# Fitting an antibody to the helical face of ATP synthase subunit delta

The surface this antibody covers on F0F1 ATP synthase subunit delta from Mycoplasmopsis cynos is mostly helical. Alanines, isoleucines, a valine and a tyrosine form a hydrophobic middle, with acidic residues along one edge and basic ones near the other.

Target: MYQKSHASAYAVAIFDIVQEEKEDKFKKLQNEFELLKEIIDSNPEFIDYLKNDSISETTRLETIDLAFKDFDWIITNTLKVVTIRKAITYLKKIIIEYLKLSNRHLKVRYIQVVSRLSIIRKATWRYKIKITKNHT

Starting antibody Fv: VH: EVQLVESGGGLVQPGGSLRLSCAASGFTFSKYIMHWVRQAPGKGLEWVSAIRSKGRRTYYADSVKGRFTISRDNSKNTLYLQMNSLRAEDTAVYYCARPKGALNLPLDPLAVWGQGTLVTVSS VL: DIQMTQSPSSLSASVGDRVTITCQASQDIGMFLNWYQQKPGKAPKLLIYDADNLETGVPSRFSGSGSGTDFTFTISSLQPEDIATYYCQQVIDRPYTFGQGTKVEIK

The two are predicted to dock like this:
């Protein structure tokens, strides 16, 4: 039995959008969402900033664009959507739920690729992209 | 200046077919999930169908599943609803609608609506 | 399917009155509830999204509140141009069901 939550509804919506992109984008977005999780864990003041209704919405959205200019648009749009929808307190849980969906998807794809390549060779791809951006 | 204009409604006999079109302008159509919503005369709103931005995933209300097909042509900025095996209870004004959000979330409110096209299914 | 029940089905009130409409979901939908206005012969118009956020350009006399299963829509001072039918809609799960509507008239 699966119970819908605010976080899982956002995560499913994000995952559905990524499913319409090229398959290579799953790896990129998994790495970028993992990095985003590390950034918000290390910078709780950034979450406080996005929650601060005394700062105009326009200013907060511009800050997202500046701080994450090198991230995929799905990352910056996720941050903007949760800011606009006043759902920033769910952001970490949204990321965790999305990564669960992404990990399941990538594990199935990896198994399918390895099965097709089993006659020729084994290939294990491990991308570790640690990008230290906006270490504010 | 953001506009949705439905067309293709009309009178049709039970068991017949119609194809509705929704012409979109003033925004980047290919980035948005699109919806059809209908309203029987004197009745409330009923969600009918949605199609994701690339057109690869589609969703239907149980009342129309198997009979209606939602599609889109992003090169023509046009949303379609192919309606087959029409029944009297399909008589309604059909609206196309676009979500508010830049992320195109299915959970987004429907911020932009066309004026609708009337489909009448009658002997 | 998540069923949305609005109350009342219709009401009449005088200009300046406070009008309250309720919407009840058959299960917990969080804050994933929107309110639409439909004037006679027109397409629906979004007023409130995510239970309590006022859409841009919508007069401040309109407001929403609630979460979970019980939601309230309020017009603080009814105006003649507010004659319409009002609909709630849940968007947590497909099909994205609407309430049956509340018709608001001026006495």
């Amino acid at each position: 039995m699966y119970q819908k939550s605010h976080a899982s509804a956002y995560a499913v919506a994000i995952f559905d959008i990524v499913q319409e992109e090229k398959e290579d984008k799953f790896k990129k977005l998994q790495n970028e969402f993992e990095l985003l999780k590390e950034i918000i864990d290390s910078n709780p003041e950034f979450i406080d900033y996005l929650k601060n209704d005394s700062i105009s919405e326009t200013t907060r959205l511009e800050t997202i664009d500046l701080a994450f200019k090198d991230f995929d648009w799905i990352i910056t749009n996720t941050l903007k959507v949760v800011t606009i929808r006043k759902a920033i307190t769910y952001l970490k849980k949204i990321i965790i739920e999305y990564l669960k969906l992404s990990n399941r998807h990538l594990k199935v794809r990896y198994i399918q690729v390895v099965s097709r390549l089993s006659i020729i060779r084994k290939a294990t791809w491990r991308y570790k992209i640690k990008i230290t951006k906006n270490h504010t | 200046e953001v506009q949705l204009v439905e067309s293709g409604g009309g009178l049709v006999q039970p068991g017949g077919s119609l194809r509705l079109s929704c012409a979109a302008s003033g925004f980047t159509f290919s980035k948005y999930i699109m919806h059809w919503v209908r309203q029987a005369p004197g009745k409330g709103l009923e969600w009918v169908s949605a199609i994701r931005s690339k057109g690869r995933r589609t969703y239907y209300a149980d009342s129309v599943k198997g009979r209606f097909t939602i599609s889109r042509d992003n090169s023509k900025n046009t949303l379609y609803l192919q309606m087959n095996s029409l029944r009297a209870e399909d008589t309604a004004v059909y609206y196309c609608a676009r979500p508010k959000g830049a992320l195109n979330l299915p959970l987004d409110p429907l911020a932009v609506w066309g004026q609708g096209t009337l489909v009448t299914v009658s002997s | 399917d998540i069923q949305m029940t609005q109350s009342p089905s219709s009401l009449s009130a005088s200009v300046g009155d406070r009008v309250t409409i309720t919407c009840q979901a058959s299960q917990d939908i969080g804050m994933f509830l929107n309110w639409y206005q439909q004037k006679p012969g027109k397409a629906p118009k979004l007023l409130i999204y995510d239970a309590d956020n006022l859409e841009t350009g919508v007069p401040s006399r309109f407001s929403g509140s609630g979460s979970g299963t019980d939601f309230t829509f309020t017009i603080s001072s009814l105006q003649p141009e507010d004659i319409a039918t009002y609909y709630c809609q849940q968007v947590i799960d497909r099909p994205y069901t609407f309430g049956q509507g509340t018709k608001v008239e001026i006495k």

HC and LC mark the antibody's heavy and light chains, numbered sequentially along each; residues without a chain label belong to the target. All structures and outcomes here are model predictions, so experiments could tell a different story.

At the start, HC CDR-H3 lies across the hydrophobic middle, CDR-H2 faces the acidic edge, and HC D108 and LC D50 pair with R85. Each round is built on, and compared with, the best design so far, called the reference.

## Round 1: HC S53K/K54G and LC F32Q/D93Q

HC K54 forms a salt bridge with E21, and LC F32 rests against H6, A9 and Y10. HC S53 only grazes E20, as LC D93 does K4.

The variant ranks lower and is dropped. It cannot be placed reliably on the target, so its contacts are unknown. Giving up an ion pair and an aromatic surface together is a plausible cause.

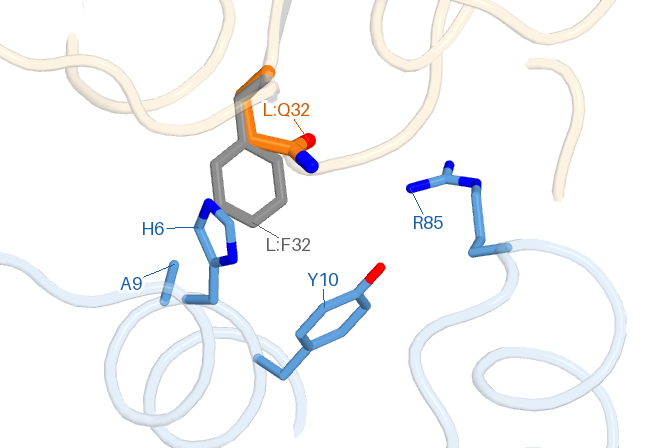
LC F32Q near target H6, A9, Y10 and R85, with the variant overlaid on the earlier pose (old side chain gray, new orange, target blue). Each close-up shows one of several predicted models, with close polar atoms joined by dashes; the description keeps to bonds found in a majority of the models.

## Round 2: HC G101F/N104G/L105I

In CDR-H3, HC G101 has no persistent contact, HC N104 brushes I17, and HC L105 lies against Y10, A13, I17 and V81.

This design is predicted to bind better and becomes the reference. HC F101 reaches V81, I84 and R85, while HC I105 keeps only A13 and HC G104 stays marginal. The ring covers nonpolar surface that glycine could not, which may outweigh the lost contacts, though no mutation is tested alone.

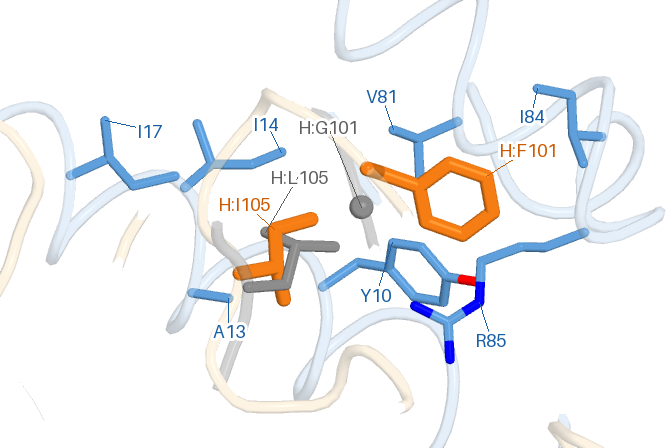
HC L105I and G101F with target Y10, A13, I14, I17, V81, I84 and R85.

## Round 3: HC R52H/S53I/A102S and LC M31N

HC R52 sits against D16, I17 and E20, now pairing with D16, and HC S53 makes a backbone hydrogen bond to E20. HC A102 skims N77, and LC M31 has no lasting contact in this reference.

The set ranks higher and is kept. HC H52 touches the same residues without the salt bridge, HC I53 only grazes E20, and HC S102 makes no stable contact. LC N31 gains a hydrogen bond to H6. That bond may help, and compact histidine may fit this spot better than arginine.

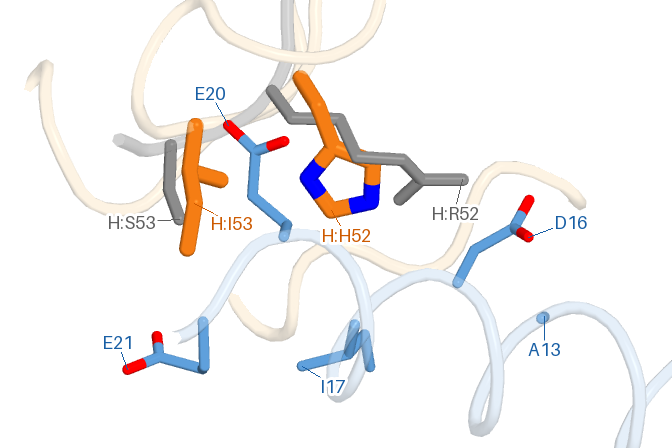
HC R52H and S53I with target A13, D16, I17, E20 and E21.

## Round 4: HC P106I and LC R94K

HC P106 leans on A13, and LC R94 forms a salt bridge with D16.

Predicted binding improves, and both mutations carry forward. Yet neither new residue holds a steady contact, so the contacts do not explain the gain. Replacing proline might let CDR-H3 settle differently.

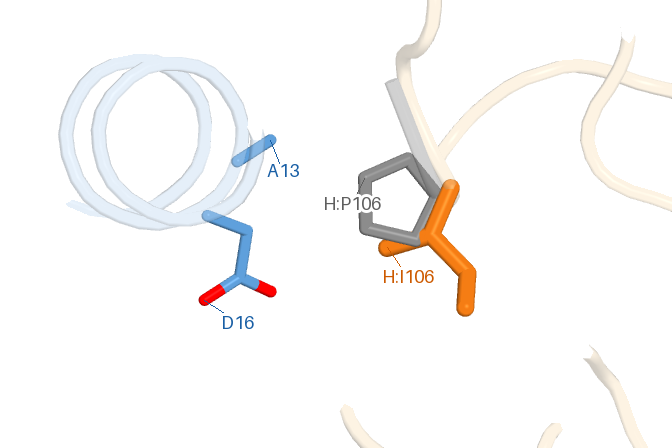
HC P106I with target A13 and D16.

## Round 5: HC H52Y/L107E and LC D50W

HC H52 touches D16, I17 and E20. HC L107 covers A9, Y10 and A13, with a backbone hydrogen bond to R85, which also pairs with LC D50.

The variant ranks far lower, has no dependable placement, and is discarded. Glutamate puts charge against a nonpolar patch, tryptophan removes a partner of R85, and tyrosine adds bulk; any could contribute.

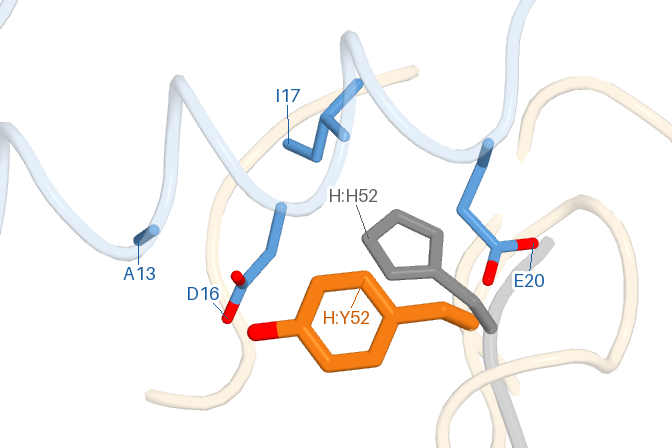
HC H52Y with target A13, D16, I17 and E20.

## Round 6: HC R56N/R57F/L103I and LC D93F

HC R56 and R57 both hydrogen-bond to E20, and HC R57 also pairs with D16 and touches Q19. HC L103 contacts N77 and V81, bonding to N77 through its backbone. LC D93 pairs with K4.

This combination is predicted to bind much worse, and the reference stands. Its position on the target is uncertain, but removing two arginines from beside the acidic edge seems a likely cost, as does losing the partner of K4.

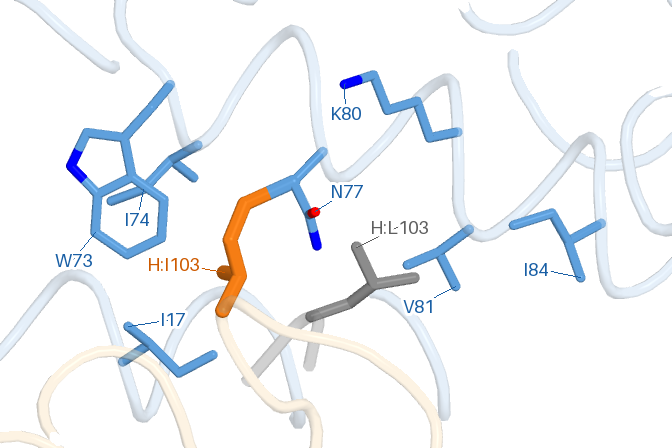
HC L103I with target I17, W73, I74, N77, K80, V81 and I84.

## Round 7: HC K54R/L103N

HC K54 lies along E20, bonds to it through the backbone, and pairs with E21. HC L103 still meets N77 and V81.

The pair ranks higher and enters the reference. HC R54 reproduces the lysine's contacts, and HC N103 keeps the backbone bond to N77 and the contact with V81. Elsewhere, HC F101 leaves R85 and LC D93 loses its salt bridge to K4. No new contact explains the gain, although asparagine may suit a position beside polar N77.

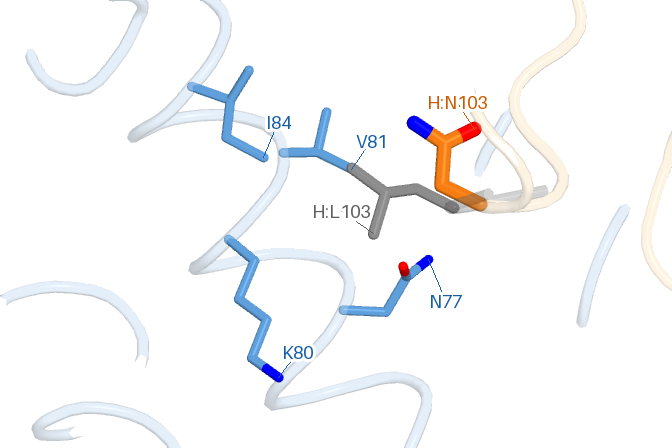
HC L103N with target N77, K80, V81 and I84.

## Round 8: HC H52R and LC D93S

HC H52 now touches I17 and E20, while LC D93 just brushes K4.

The result ranks lower and is set aside. HC R52 adds contact with D16 and a salt bridge to E20, but HC R57 loses its backbone bond to E20; LC S93 remains peripheral. The longer side chain may disturb how the rest of CDR-H2 holds that glutamate.

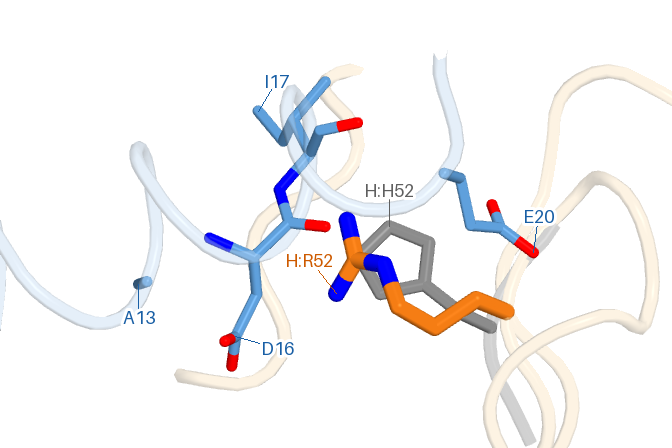
HC H52R with target A13, D16, I17 and E20.

## Round 9: HC H52Y/G104Q

HC H52 rests on I17 and E20, and HC G104 lightly touches A13 and I17.

Predicted binding is far worse, so neither is kept. HC Y52 adds a hydrogen bond to D16, HC F101 regains R85, and LC I92 reaches A9, while HC Q104 only skims I17 and N77. These extra contacts do not account for the fall. Both mutations add bulk near I17, and glutamine may also restrict a backbone that glycine left flexible.

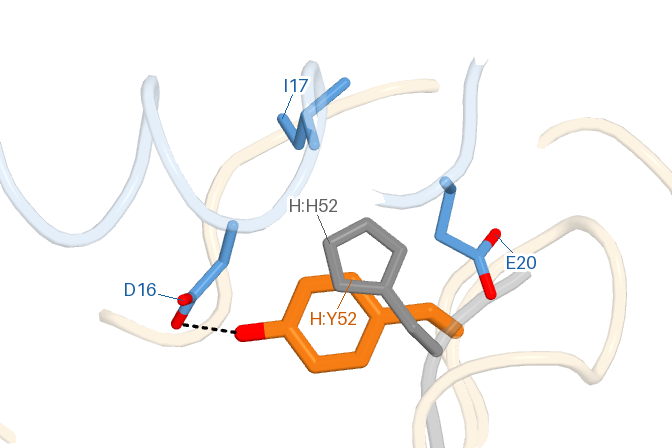
HC H52Y with target D16, I17 and E20.

## Round 10: HC R54K/F101S/N103L and LC D93S

HC R54 engages E20 and E21, HC F101 covers I84, and HC N103 meets N77 and V81. LC D93 is marginal at K4.

This variant falls far below the reference in rank and is dropped. HC K54 keeps the arginine's contacts, but HC S101 merely grazes V81. HC L103 touches I17, N77 and V81 without the backbone bond, and LC S93 has no stable contact. HC I53 picks up W73 as HC R57 loses contact with D16. Uncovering I84 and losing the bond to N77 probably both hurt.

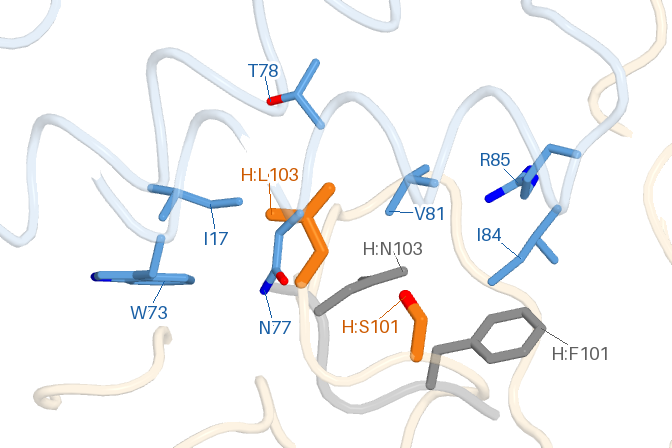
HC N103L and F101S with target I17, W73, N77, T78, V81, I84 and R85.

## Round 11: HC H52R/R54K/N103L

These mutations restore starting residues where HC H52 touches I17 and E20, HC R54 engages E20 and E21, and HC N103 meets N77 and V81.

The design is predicted to bind much worse and is not kept. HC R52 pairs with E20 and bonds to the backbone of D16, but HC R57 loses contact with D16 and, as in round 8, its backbone bond to E20. HC K54 mimics the arginine, while HC L103 touches only N77, without the bond. HC F101 gains contact with R85, and LC D50 no longer rests against it. Arginine at HC 52 again seems to gain at its neighbour's expense.

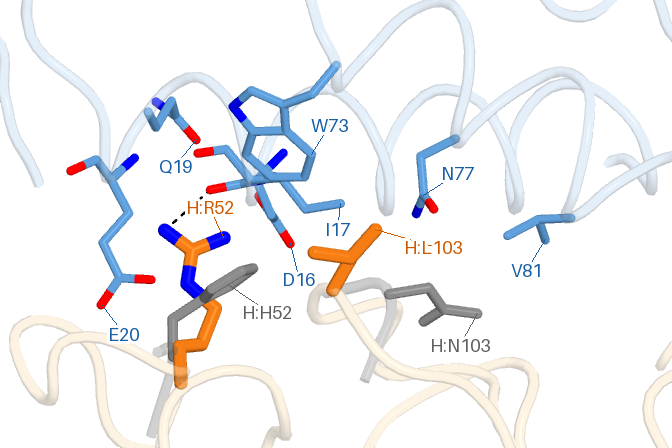
HC H52R and N103L with target D16, I17, Q19, E20, W73, N77 and V81.

## Round 12: HC R56K/I105V and LC F32L/D50N

HC R56 bonds to E20 and touches K22, and HC I105 covers A13 and V81. LC F32 spans H6, A9 and Y10, and LC D50 pairs with R85.

The set ranks lower, leaving the reference unchanged. HC K56 still holds E20 and adds a bond to the backbone of E21, but leaves K22. HC V105 keeps only V81, LC L32 only Y10, and LC N50 replaces the salt bridge with a hydrogen bond. These modest losses may add up.

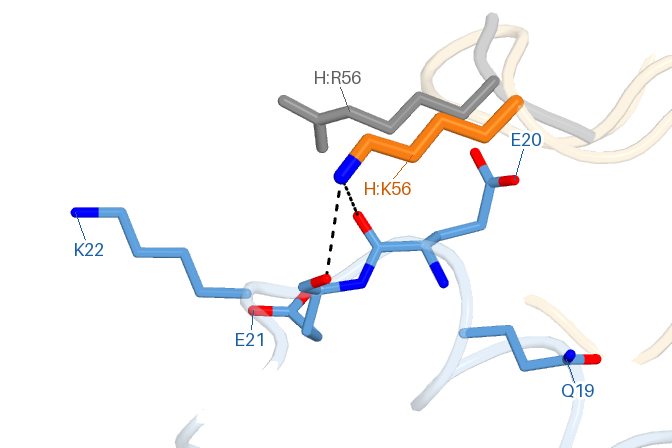
HC R56K with target Q19, E20, E21 and K22.

## Round 13: HC I53T/N103L

HC I53 skims E20 and E21, while HC N103 bonds to N77 through its backbone and touches V81.

Binding is predicted to be worse, and the pair is dropped. HC T53 stays marginal, and HC L103 keeps the backbone bond while resting against N77 and V81. Losing that bond therefore cannot be the general explanation for leucine's repeated appearance in lower-ranked variants. Asparagine's polarity may matter, though it is never isolated.

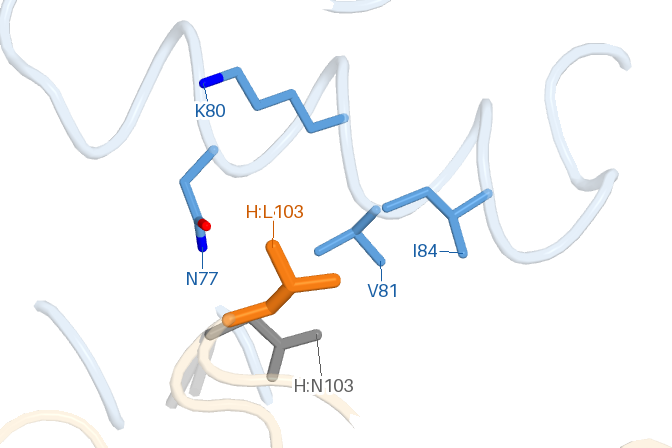
HC N103L with target N77, K80, V81 and I84.

## Round 14: HC R56G/G104M/D108L and LC I92D

HC R56 holds E20 and touches K22, and HC D108 pairs with R85. HC G104 brushes A13 and I17, and LC I92 brushes K4, S5 and A9.

The variant ranks far lower and is discarded, with no trustworthy pose to inspect. It removes charged residues facing both E20 and R85 and enlarges HC 104, so several causes are plausible.

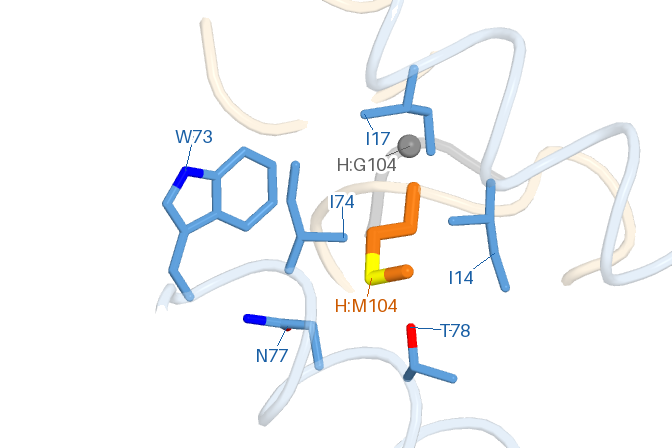
HC G104M with target I14, I17, W73, I74, N77 and T78.

## Round 15: HC I53T/L107I and LC F32L

HC I53 is marginal at E20 and E21. HC L107 covers A9, Y10 and A13 and bonds to R85 through its backbone, and LC F32 spans H6, A9 and Y10.

This design is predicted to bind better and takes over as the reference. HC I107 keeps A9, Y10 and the bond to R85, LC L32 keeps H6 and Y10, and HC T53 grazes E20. LC Q27 now reaches Q3 and LC D93 pairs with K4, although HC R54 loses its salt bridge to E21 and LC D50 stops resting against R85. The reshaped side chains may let the light chain settle nearer the target's N-terminus. HC I53T and LC F32L each appeared in a lower-ranked set, so their company evidently matters.

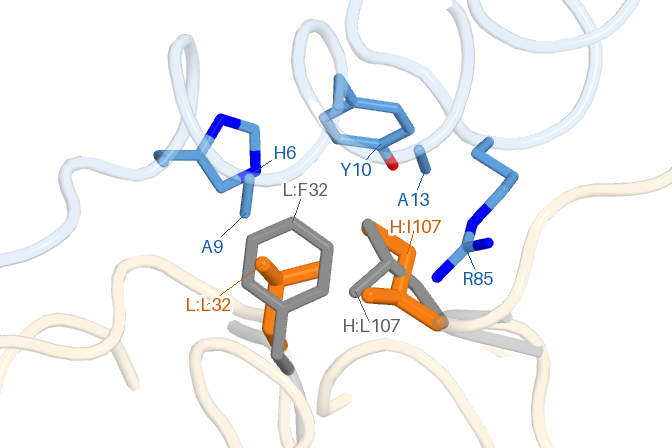
HC L107I and LC F32L with target H6, A9, Y10, A13 and R85.

## Round 16: HC G104D/I105L and LC L32F/I92L

HC G104 skims A13 and I17, and HC I105 covers A13, I14 and V81. LC L32 touches H6 and Y10, and LC I92 touches K4 and S5.

The variant ranks far lower and is not kept. HC L105 adds Y10 and LC F32 adds A9, while LC L92 loses K4. HC D104 only grazes I17, but a carboxylate beside that hydrophobic residue could be costly. Every variant that replaces this glycine ranks far lower, always alongside other mutations.

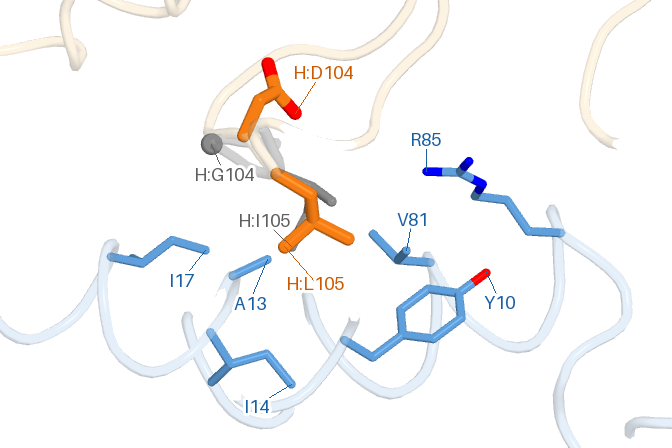
HC I105L and G104D with target Y10, A13, I14, I17, V81 and R85.

## What this target asks of a binder

The best design is that of round 15, which also carries the mutations of rounds 2, 3, 4 and 7, with HC 53 ending as threonine. It is predicted to bind far better than the start, with a confidently modelled interface.

Final design: VH: EVQLVESGGGLVQPGGSLRLSCAASGFTFSKYIMHWVRQAPGKGLEWVSAIHTRGRRTYYADSVKGRFTISRDNSKNTLYLQMNSLRAEDTAVYYCARPKFSNGIIIDPLAVWGQGTLVTVSS VL: DIQMTQSPSSLSASVGDRVTITCQASQDIGNLLNWYQQKPGKAPKLLIYDADNLETGVPSRFSGSGSGTDFTFTISSLQPEDIATYYCQQVIDKPYTFGQGTKVEIK

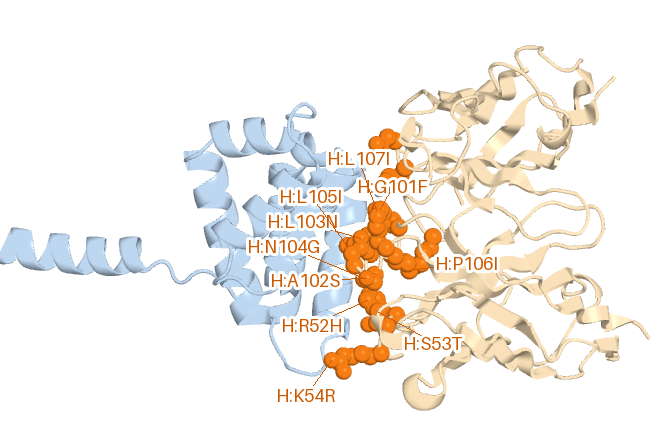
The final complex, with the target pale blue, the binder pale orange and side chains that differ from the start as orange spheres.

The predictions favor hydrophobic side chains across the middle: HC F101 on I84, HC I105 on A13, I14 and V81, HC I107 on A9 and Y10, and LC L32 on H6 and Y10. Within CDR-H3, they prefer asparagine at HC 103, beside N77, and glycine at HC 104.

At the acidic edge, they favor compact HC H52 and an arginine-rich CDR-H2 whose backbone, from HC 54 to 57, hydrogen-bonds to E20, while HC R57 and Y59 engage D16. On the other side, acidic HC D108 and LC D50 meet R85, LC D93 meets K4, and LC N31 bonds to H6.

The predictions argue against arginine or tyrosine at HC 52, larger residues at HC 104, charge against the hydrophobic middle, and removing the partners of E20 and R85. Since mutations always come in groups, these preferences are inferences, and added contacts alone do not reliably raise a design's rank.